# Nanobody design against a LysR family substrate-binding domain

The target is a LysR family substrate-binding domain-containing protein from Actinomycetes, and the sequence shown may cover just one domain.

Target sequence: MRLSDRRVHSFDFADPYVGLADGSSDVAFVRPPLLMQDWLGIETLFVEPRVLVVSANSPLAELSEVSVERVTDEFFVARKAPENWRNYWLAAESRQGEPVRVGAEVATVDECFEAILAERGVAFSQASTQRFYSRPSLAFVPVTDIPPTALSIAWRTDVDSASVRDFIDIARAVASFHTVPGAWSTKPYAPSGEDVRRTTG

Starting nanobody (VHH): QVQLQESGGGLVQAGGSLRLSCAASGSISGILATGWYRQAPGKEREFVAAISPEGGTYYADSVKGRFTISRDNAKNTVYLQMNSLKPEDTAVYYCAVLTWLDLGKLYWGQGTQVTVSS

Modelled complex:
Amino acid sequence: MRLSDRRVHSFDFADPYVGLADGSSDVAFVRPPLLMQDWLGIETLFVEPRVLVVSANSPLAELSEVSVERVTDEFFVARKAPENWRNYWLAAESRQGEPVRVGAEVATVDECFEAILAERGVAFSQASTQRFYSRPSLAFVPVTDIPPTALSIAWRTDVDSASVRDFIDIARAVASFHTVPGAWSTKPYAPSGEDVRRTTG
Amino acid sequence: QVQLQESGGGLVQAGGSLRLSCAASGSISGILATGWYRQAPGKEREFVAAISPEGGTYYADSVKGRFTISRDNAKNTVYLQMNSLKPEDTAVYYCAVLTWLDLGKLYWGQGTQVTVSS
């Protein structure tokens, strides 16, 4: 229950810049997509696959993997976020024109999990969610046909501080921990003949 | 909040060894990485090494092969074994943690002095 006891892990989806835009942060970990800004420095640390998050009681939880087509008829949990960010995490571009059926709109990760457990929908997320938010009541199913997602370090280029440099240095160490083959995969790296969507960074 | 306490610094002759410790307490379950930095007089602080909760390690080029970072999960302690010490390793050594709980910020210890005499 370690994650459920932590108030700090409740993040608001309304701000994909994580405080960089209004200057309340000078450096942050960010997820795509971000619109480029003159003040924005950014470096991709690693890429990881995306997964489907479902209730452990769902028939989908029994699958070893899914395609987007397999789940187009499911209700999805949408993020209360800017439209480009909201649509990215609904995989709208990977649905071949099929509309997204929205069963709930949520502002935080915790609200997303609550909506999933209440059977109001399913959600796409990054694979690392499984490591940080693992619960017996949730299942994480690999998705075969959407692009992997990046974790990036971003900073304000109009701020020159030792603390930003120190943060970037240890963030690169974190990236090195995630570039080891198999570290982020829910499946082993497959040789030719299998559709592998991960890229190494 | 996480609290960090370094120990193990001291005076050593060139070619010698020291082992630094960084004990963590408080809100430690959110740690993504624990690192060592150092700051010599008149210089900017520089990264030395980092370790993940899972045991992955990463080293600055200047210390590769001479320093080893490790952890004891039962004691919530990270170690820096420093071998083949040189006068240019003289610095205050700081432990730092990166947590997912407060992204964009590092938590620092107070530092421990390492002095390498020729």

The site centers on the target helix running from R165 to H178, with R131, F132 and strand residues such as F29 and L151 alongside. Numbering is sequential along each chain and follows no antibody scheme. All structures and effects on binding are computed, and none has been tested experimentally.

Each step mutates the nanobody and is compared with the working design, the best one so far.

## 1. Y58N+W100L

This pair of mutations is predicted to strengthen binding. In CDR3, W100 lies against target R6, whereas L100 reaches F132 and L151, hydrophobic partners that suit leucine. In CDR2, N58 keeps the tyrosine's contact with target A173 but loses S176. The pose shifts, bringing nanobody L32 onto target F29 and nanobody L98 onto target A171. Neither mutation can be credited alone, and both enter the working design.

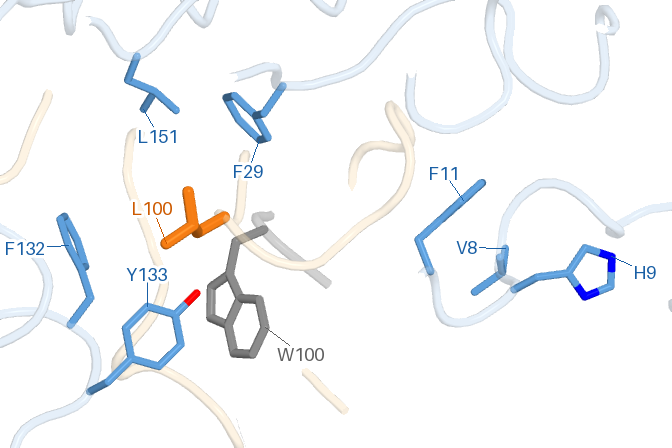
W100L near target F29, F132 and L151, with the old side chain gray, the new one orange and target residues blue. Each close-up shows one of several predicted models, with close polar atoms joined by dashes; the description keeps to bonds found in a majority of the models.

## 2. L98Y+G104R

With these CDR3 mutations, predicted affinity decreases sharply, and the model finds no reliable pose. L98 normally sits among target F29, F167, I170 and A171, while G104 just grazes V27, A28 and F167. Either larger side chain could crowd this nonpolar surface. Both are dropped.

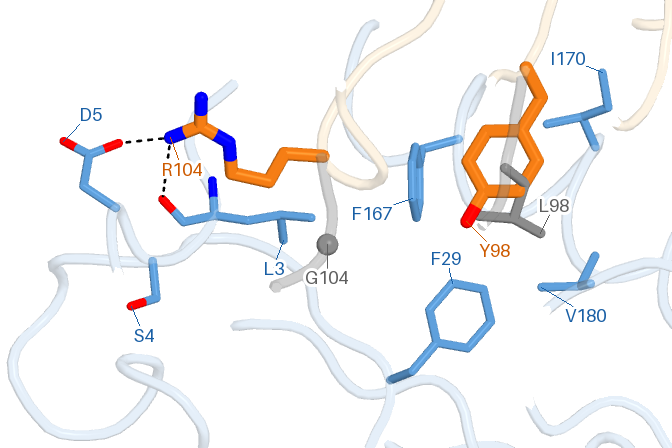
L98Y+G104R with target F29, F167 and I170.

## 3. L98F

L98F alone makes the nanobody far less likely to bind, by the model, again without a dependable pose. Phenylalanine is hydrophobic and lacks tyrosine's hydroxyl, so the likely problem is shape: the space between target F29 and the helix seems to fit leucine but not an aromatic ring. L98 stays.

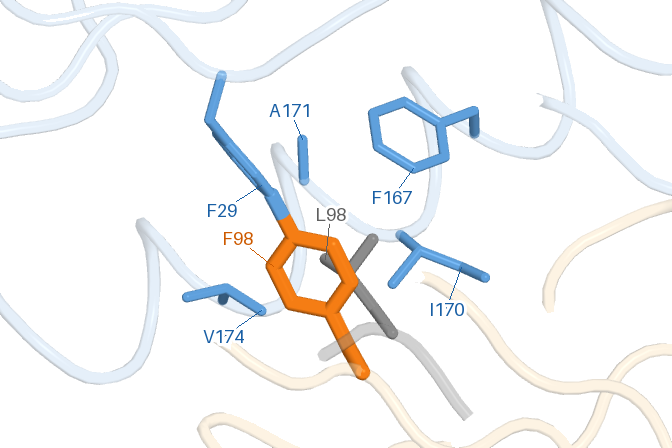
L98F among target F29, F167, I170 and A171.

## 4. G35I

Computed binding goes down steeply with G35I, and the complex cannot be placed with confidence. This CDR1 glycine only brushes target I170. A branched side chain may hold the helix away or disturb the nanobody's own packing, so glycine is retained.

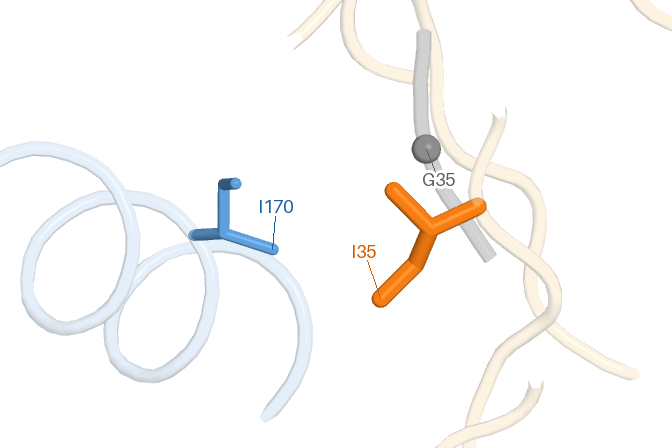
G35I beside target I170.

## 5. T57E

T57E leaves predicted affinity essentially unchanged. In CDR2, T57 has no consistent target contact, and glutamate only skims F177. The added charge appears to find no partner, and the mutation is not kept.

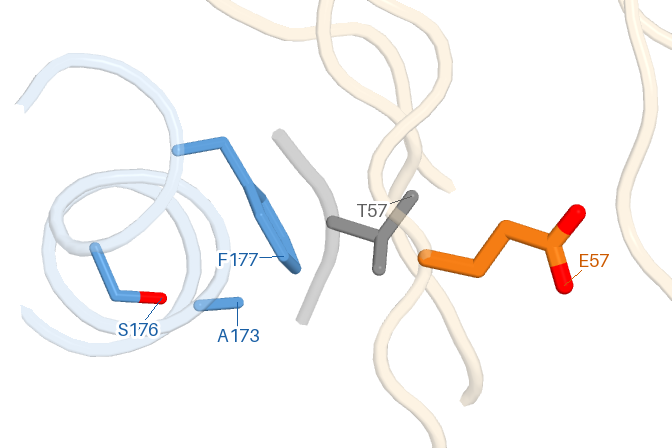
T57E near target A173, S176 and F177.

## 6. P53H+V97D

Together, these mutations are predicted to impair binding severely, leaving no trustworthy pose. P53 in CDR2 has only a glancing contact with target R131, and V97 in CDR3 has no stable one. Aspartate at 97 might destabilize the base of CDR3, but the contacts do not explain the result or separate the mutations. Both are discarded.

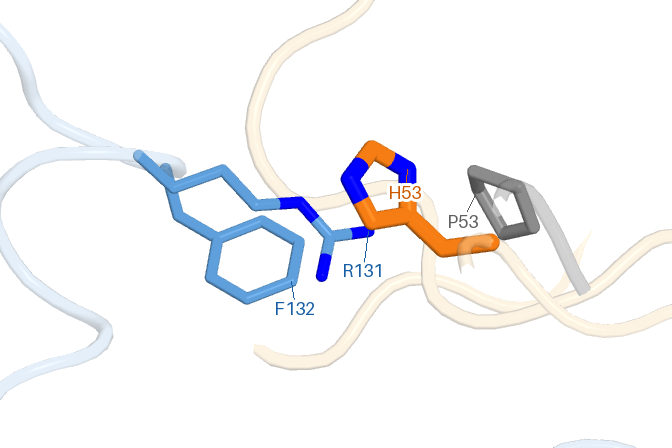
P53H, overlaid on the working design's pose, near target R131 and F132.

## 7. L32R

Predicted affinity decreases greatly with L32R, and no convincing complex forms in the model. L32 in CDR1 rests against target F29 and F132. Arginine would probably bury a charge between these rings at considerable cost, so the working design keeps leucine.

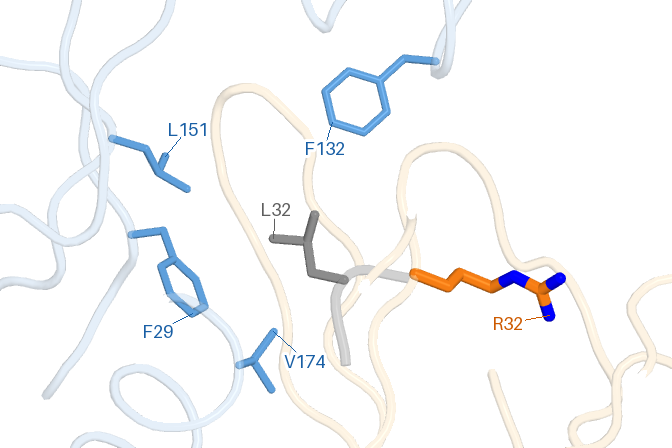
L32R among target F29, F132, L151 and V174.

## 8. G56E

G56E makes little difference to computed binding. The CDR2 glycine is at the edge of target F177, and glutamate packs against that ring. The extra contact may be offset by having a carboxylate next to a nonpolar surface. The mutation is set aside.

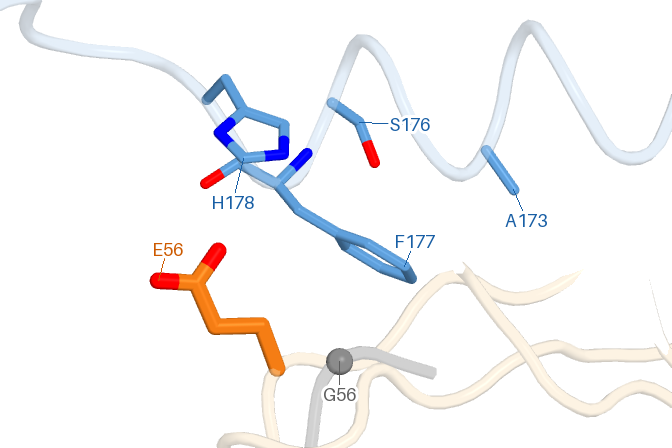
G56E near target S176, F177 and H178.

## 9. A50L

A50L is predicted to weaken binding substantially. In CDR2, A50 lightly touches target I170 and A173, while leucine reaches V174 and F177. The pose shifts, with nanobody A33 losing target I170 and framework Y37 losing its packing and backbone hydrogen bond with target D166. The added bulk seems to displace the helix, outweighing the new contacts. A50 remains.

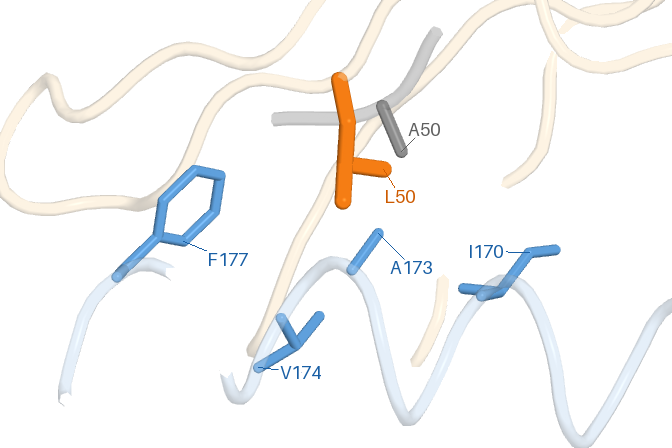
A50L facing target I170, A173, V174 and F177.

## 10. G56V

With G56V, predicted affinity increases. Valine turns the glycine's marginal contact with target F177 into packing. Glutamate also reached this ring without a gain, which suggests that a compact, nonpolar side chain suits it better. The pose adjusts, adding contacts from nanobody A33, Y37 and L103 to target F177, D169 and S10, respectively. V56 joins the working design.

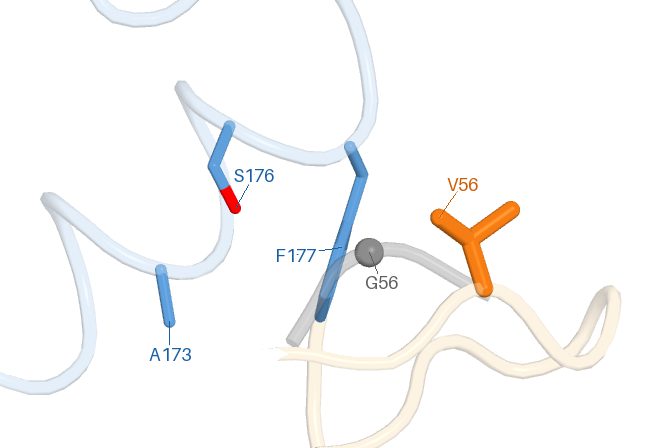
G56V beside target A173, S176 and F177.

## 11. S52G

Computed binding goes down markedly with S52G. In CDR2, serine lies against target F177, but glycine makes only faint contact with V174. As the pose moves, CDR1 suffers too: the I31 backbone loses a hydrogen bond to target R131, and L32 and A33 lose target F29 and F177. Serine may help brace the loops, and it is kept.

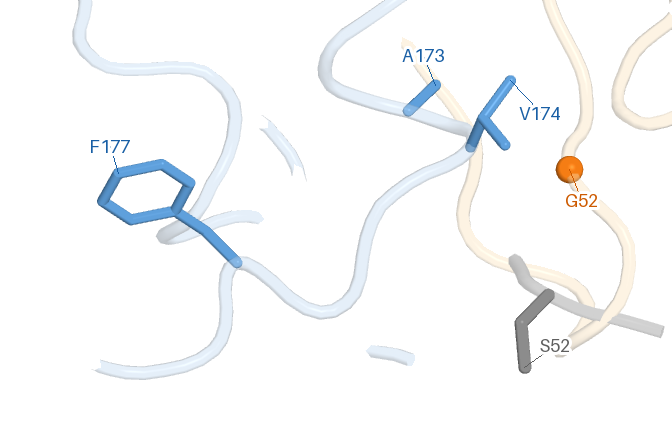
S52G near target A173, V174 and F177.

## 12. L103G

L103G is predicted to improve binding. The CDR3 leucine rests on target H9 and S10, a fairly polar stretch of loop. Glycine gives this up and forms a backbone-to-backbone hydrogen bond with target F29, probably because it lets CDR3 approach the strand more closely. Nanobody A50 also settles onto target I170, while Y37 loses target D169. G103 is carried forward.

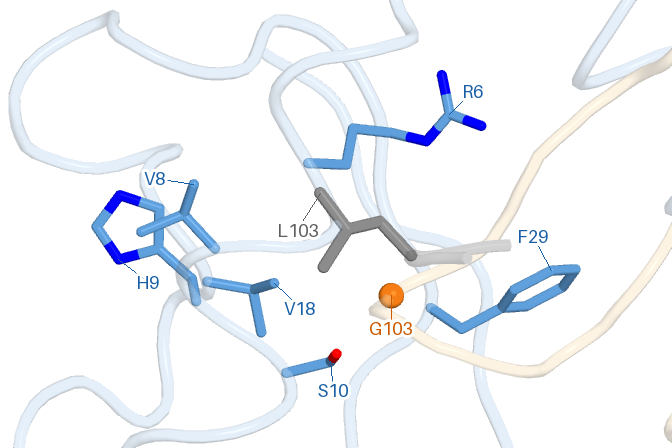
L103G with target H9, S10 and F29.

## 13. L32F

L32F makes the nanobody more likely to bind, by the model. Phenylalanine keeps the leucine's contacts with target F29, F132 and V174 and extends to F46, L151 and A171. Together with the L32R result, this suggests a hydrophobic pocket that leucine only partly fills. In the shifted pose, nanobody A33 and S52 meet target V174, although S52 leaves F177 and nanobody L106 leaves target I170. F32 enters the working design.

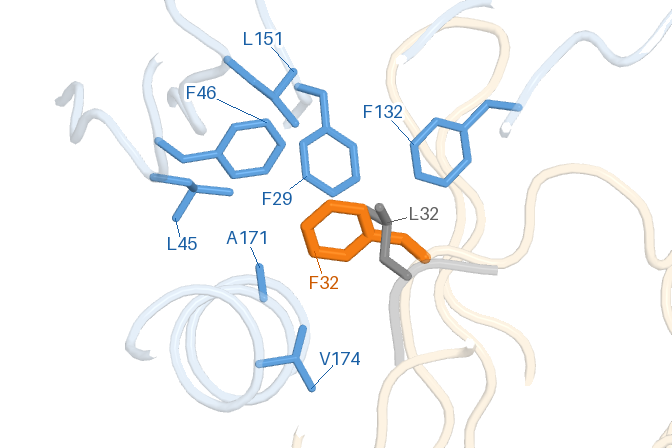
L32F among target F29, F46, F132, L151, A171 and V174.

## 14. N58I

N58I is predicted to weaken binding greatly. In the working design, N58 both packs on target A173 and hydrogen-bonds to its backbone; isoleucine can only pack. Nanobody F32 loses target L151, and both the A33 contact and the Y37 hydrogen bond to target I170 disappear. New hydrogen bonds from nanobody G30 and D102 to target F132 and S10 do not compensate. Asparagine appears to anchor this edge of the interface, and it stays.

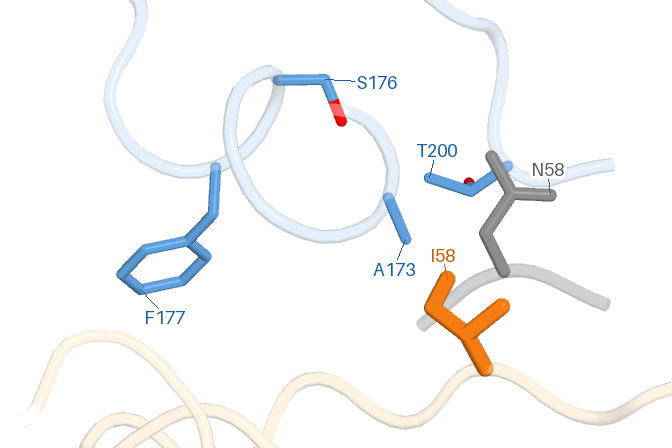
N58I near target A173, S176 and F177.

## 15. P53D

Computed binding holds roughly steady with P53D. Proline has no lasting target contact in this pose, whereas aspartate forms a salt bridge with R131 and touches F132. Meanwhile, nanobody Y37 loses its hydrogen bond to the target I170 backbone. These effects may cancel, and nanobody E54 already pairs with R131. The mutation is not adopted.

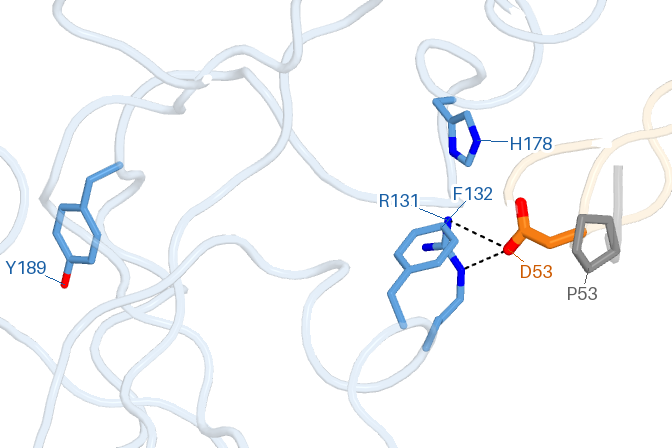
P53D beside target R131 and F132.

## 16. L106N

The nanobody is much less likely to bind with L106N, by the model, and its pose becomes uncertain. L106 in CDR3 covers target D166 and F167. A shorter, polar side chain presumably removes hydrophobic packing that the phenyl ring needs. Leucine is retained.

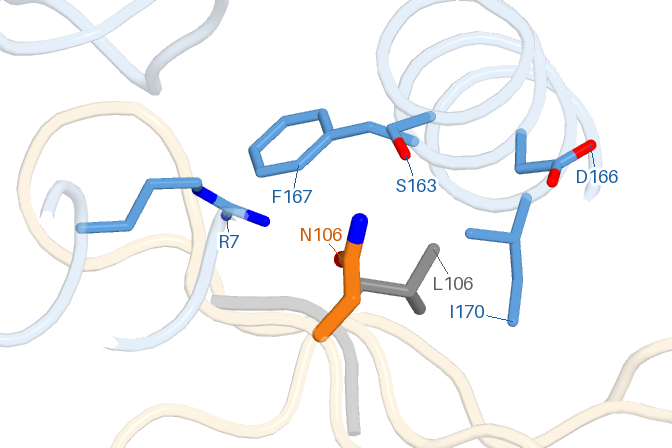
L106N, overlaid on the working design's pose, near target D166, F167 and I170.

## 17. G104L

G104L is predicted to impair binding heavily, with no reliable pose. The CDR3 glycine just touches target F29 and F167. Leucine matches their chemistry, so the likelier obstacle is a lack of room or a backbone conformation that needs glycine. Either would also fit the earlier variant containing G104R. G104 stays.

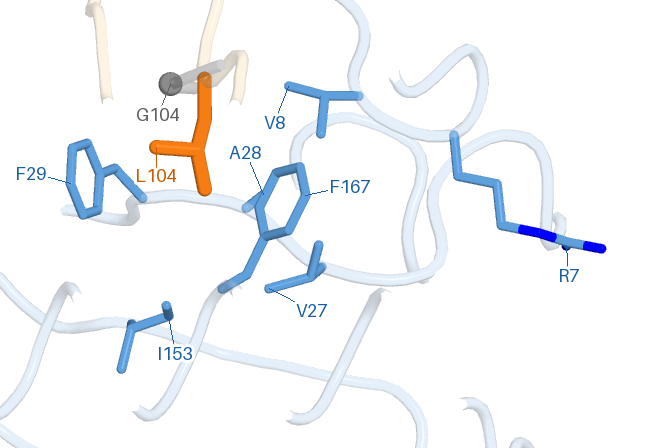
G104L near target V27, A28, F29 and F167.

## What the predictions favor

The best design carries L32F+G56V+Y58N+W100L+L103G. It is predicted to bind far better than the starting nanobody, and its interface is modeled with confidence.

Final sequence: QVQLQESGGGLVQAGGSLRLSCAASGSISGIFATGWYRQAPGKEREFVAAISPEGVTNYADSVKGRFTISRDNAKNTVYLQMNSLKPEDTAVYYCAVLTLLDGGKLYWGQGTQVTVSS

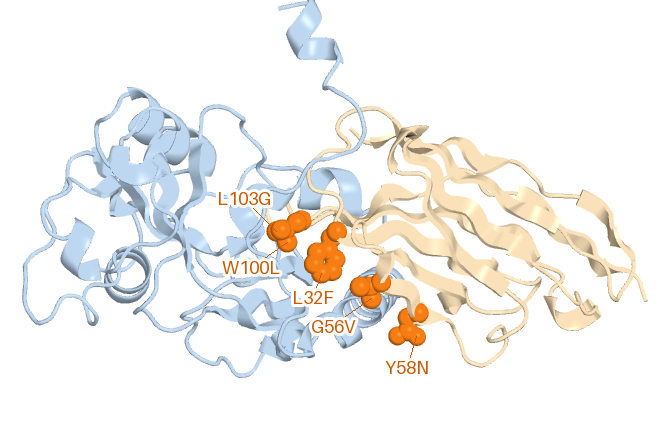
The final complex, with the target pale blue, the nanobody pale orange and side chains that differ from the start as orange spheres.

The predictions favor a closely fitted hydrophobic core around target F29, F132, L151 and the helix face from F167 to F177. On the nanobody, this means an aromatic ring at 32, leucine at 98 and 106, and a compact nonpolar residue at 56. L100 also packs into this core, though it was never tested alone.

Small residues are favored where the chains approach closely: glycine at 35, 103 and 104, alanine at 50, and serine rather than glycine at 52. Polar contacts frame the core. Nanobody Y37 and N58 hydrogen-bond to the helix backbone and G103 to target F29, while nanobody E44, R45 and E54 pair with target R165, D166 and R131, respectively.

The changes to avoid, by the model, are a positive charge at 32, aromatic rings at 98, added bulk at 35, 50 or 104, a polar residue at 106 and loss of the hydrogen bond at 58. Extra acidic residues at 53, 56 or 57 bring no predicted gain.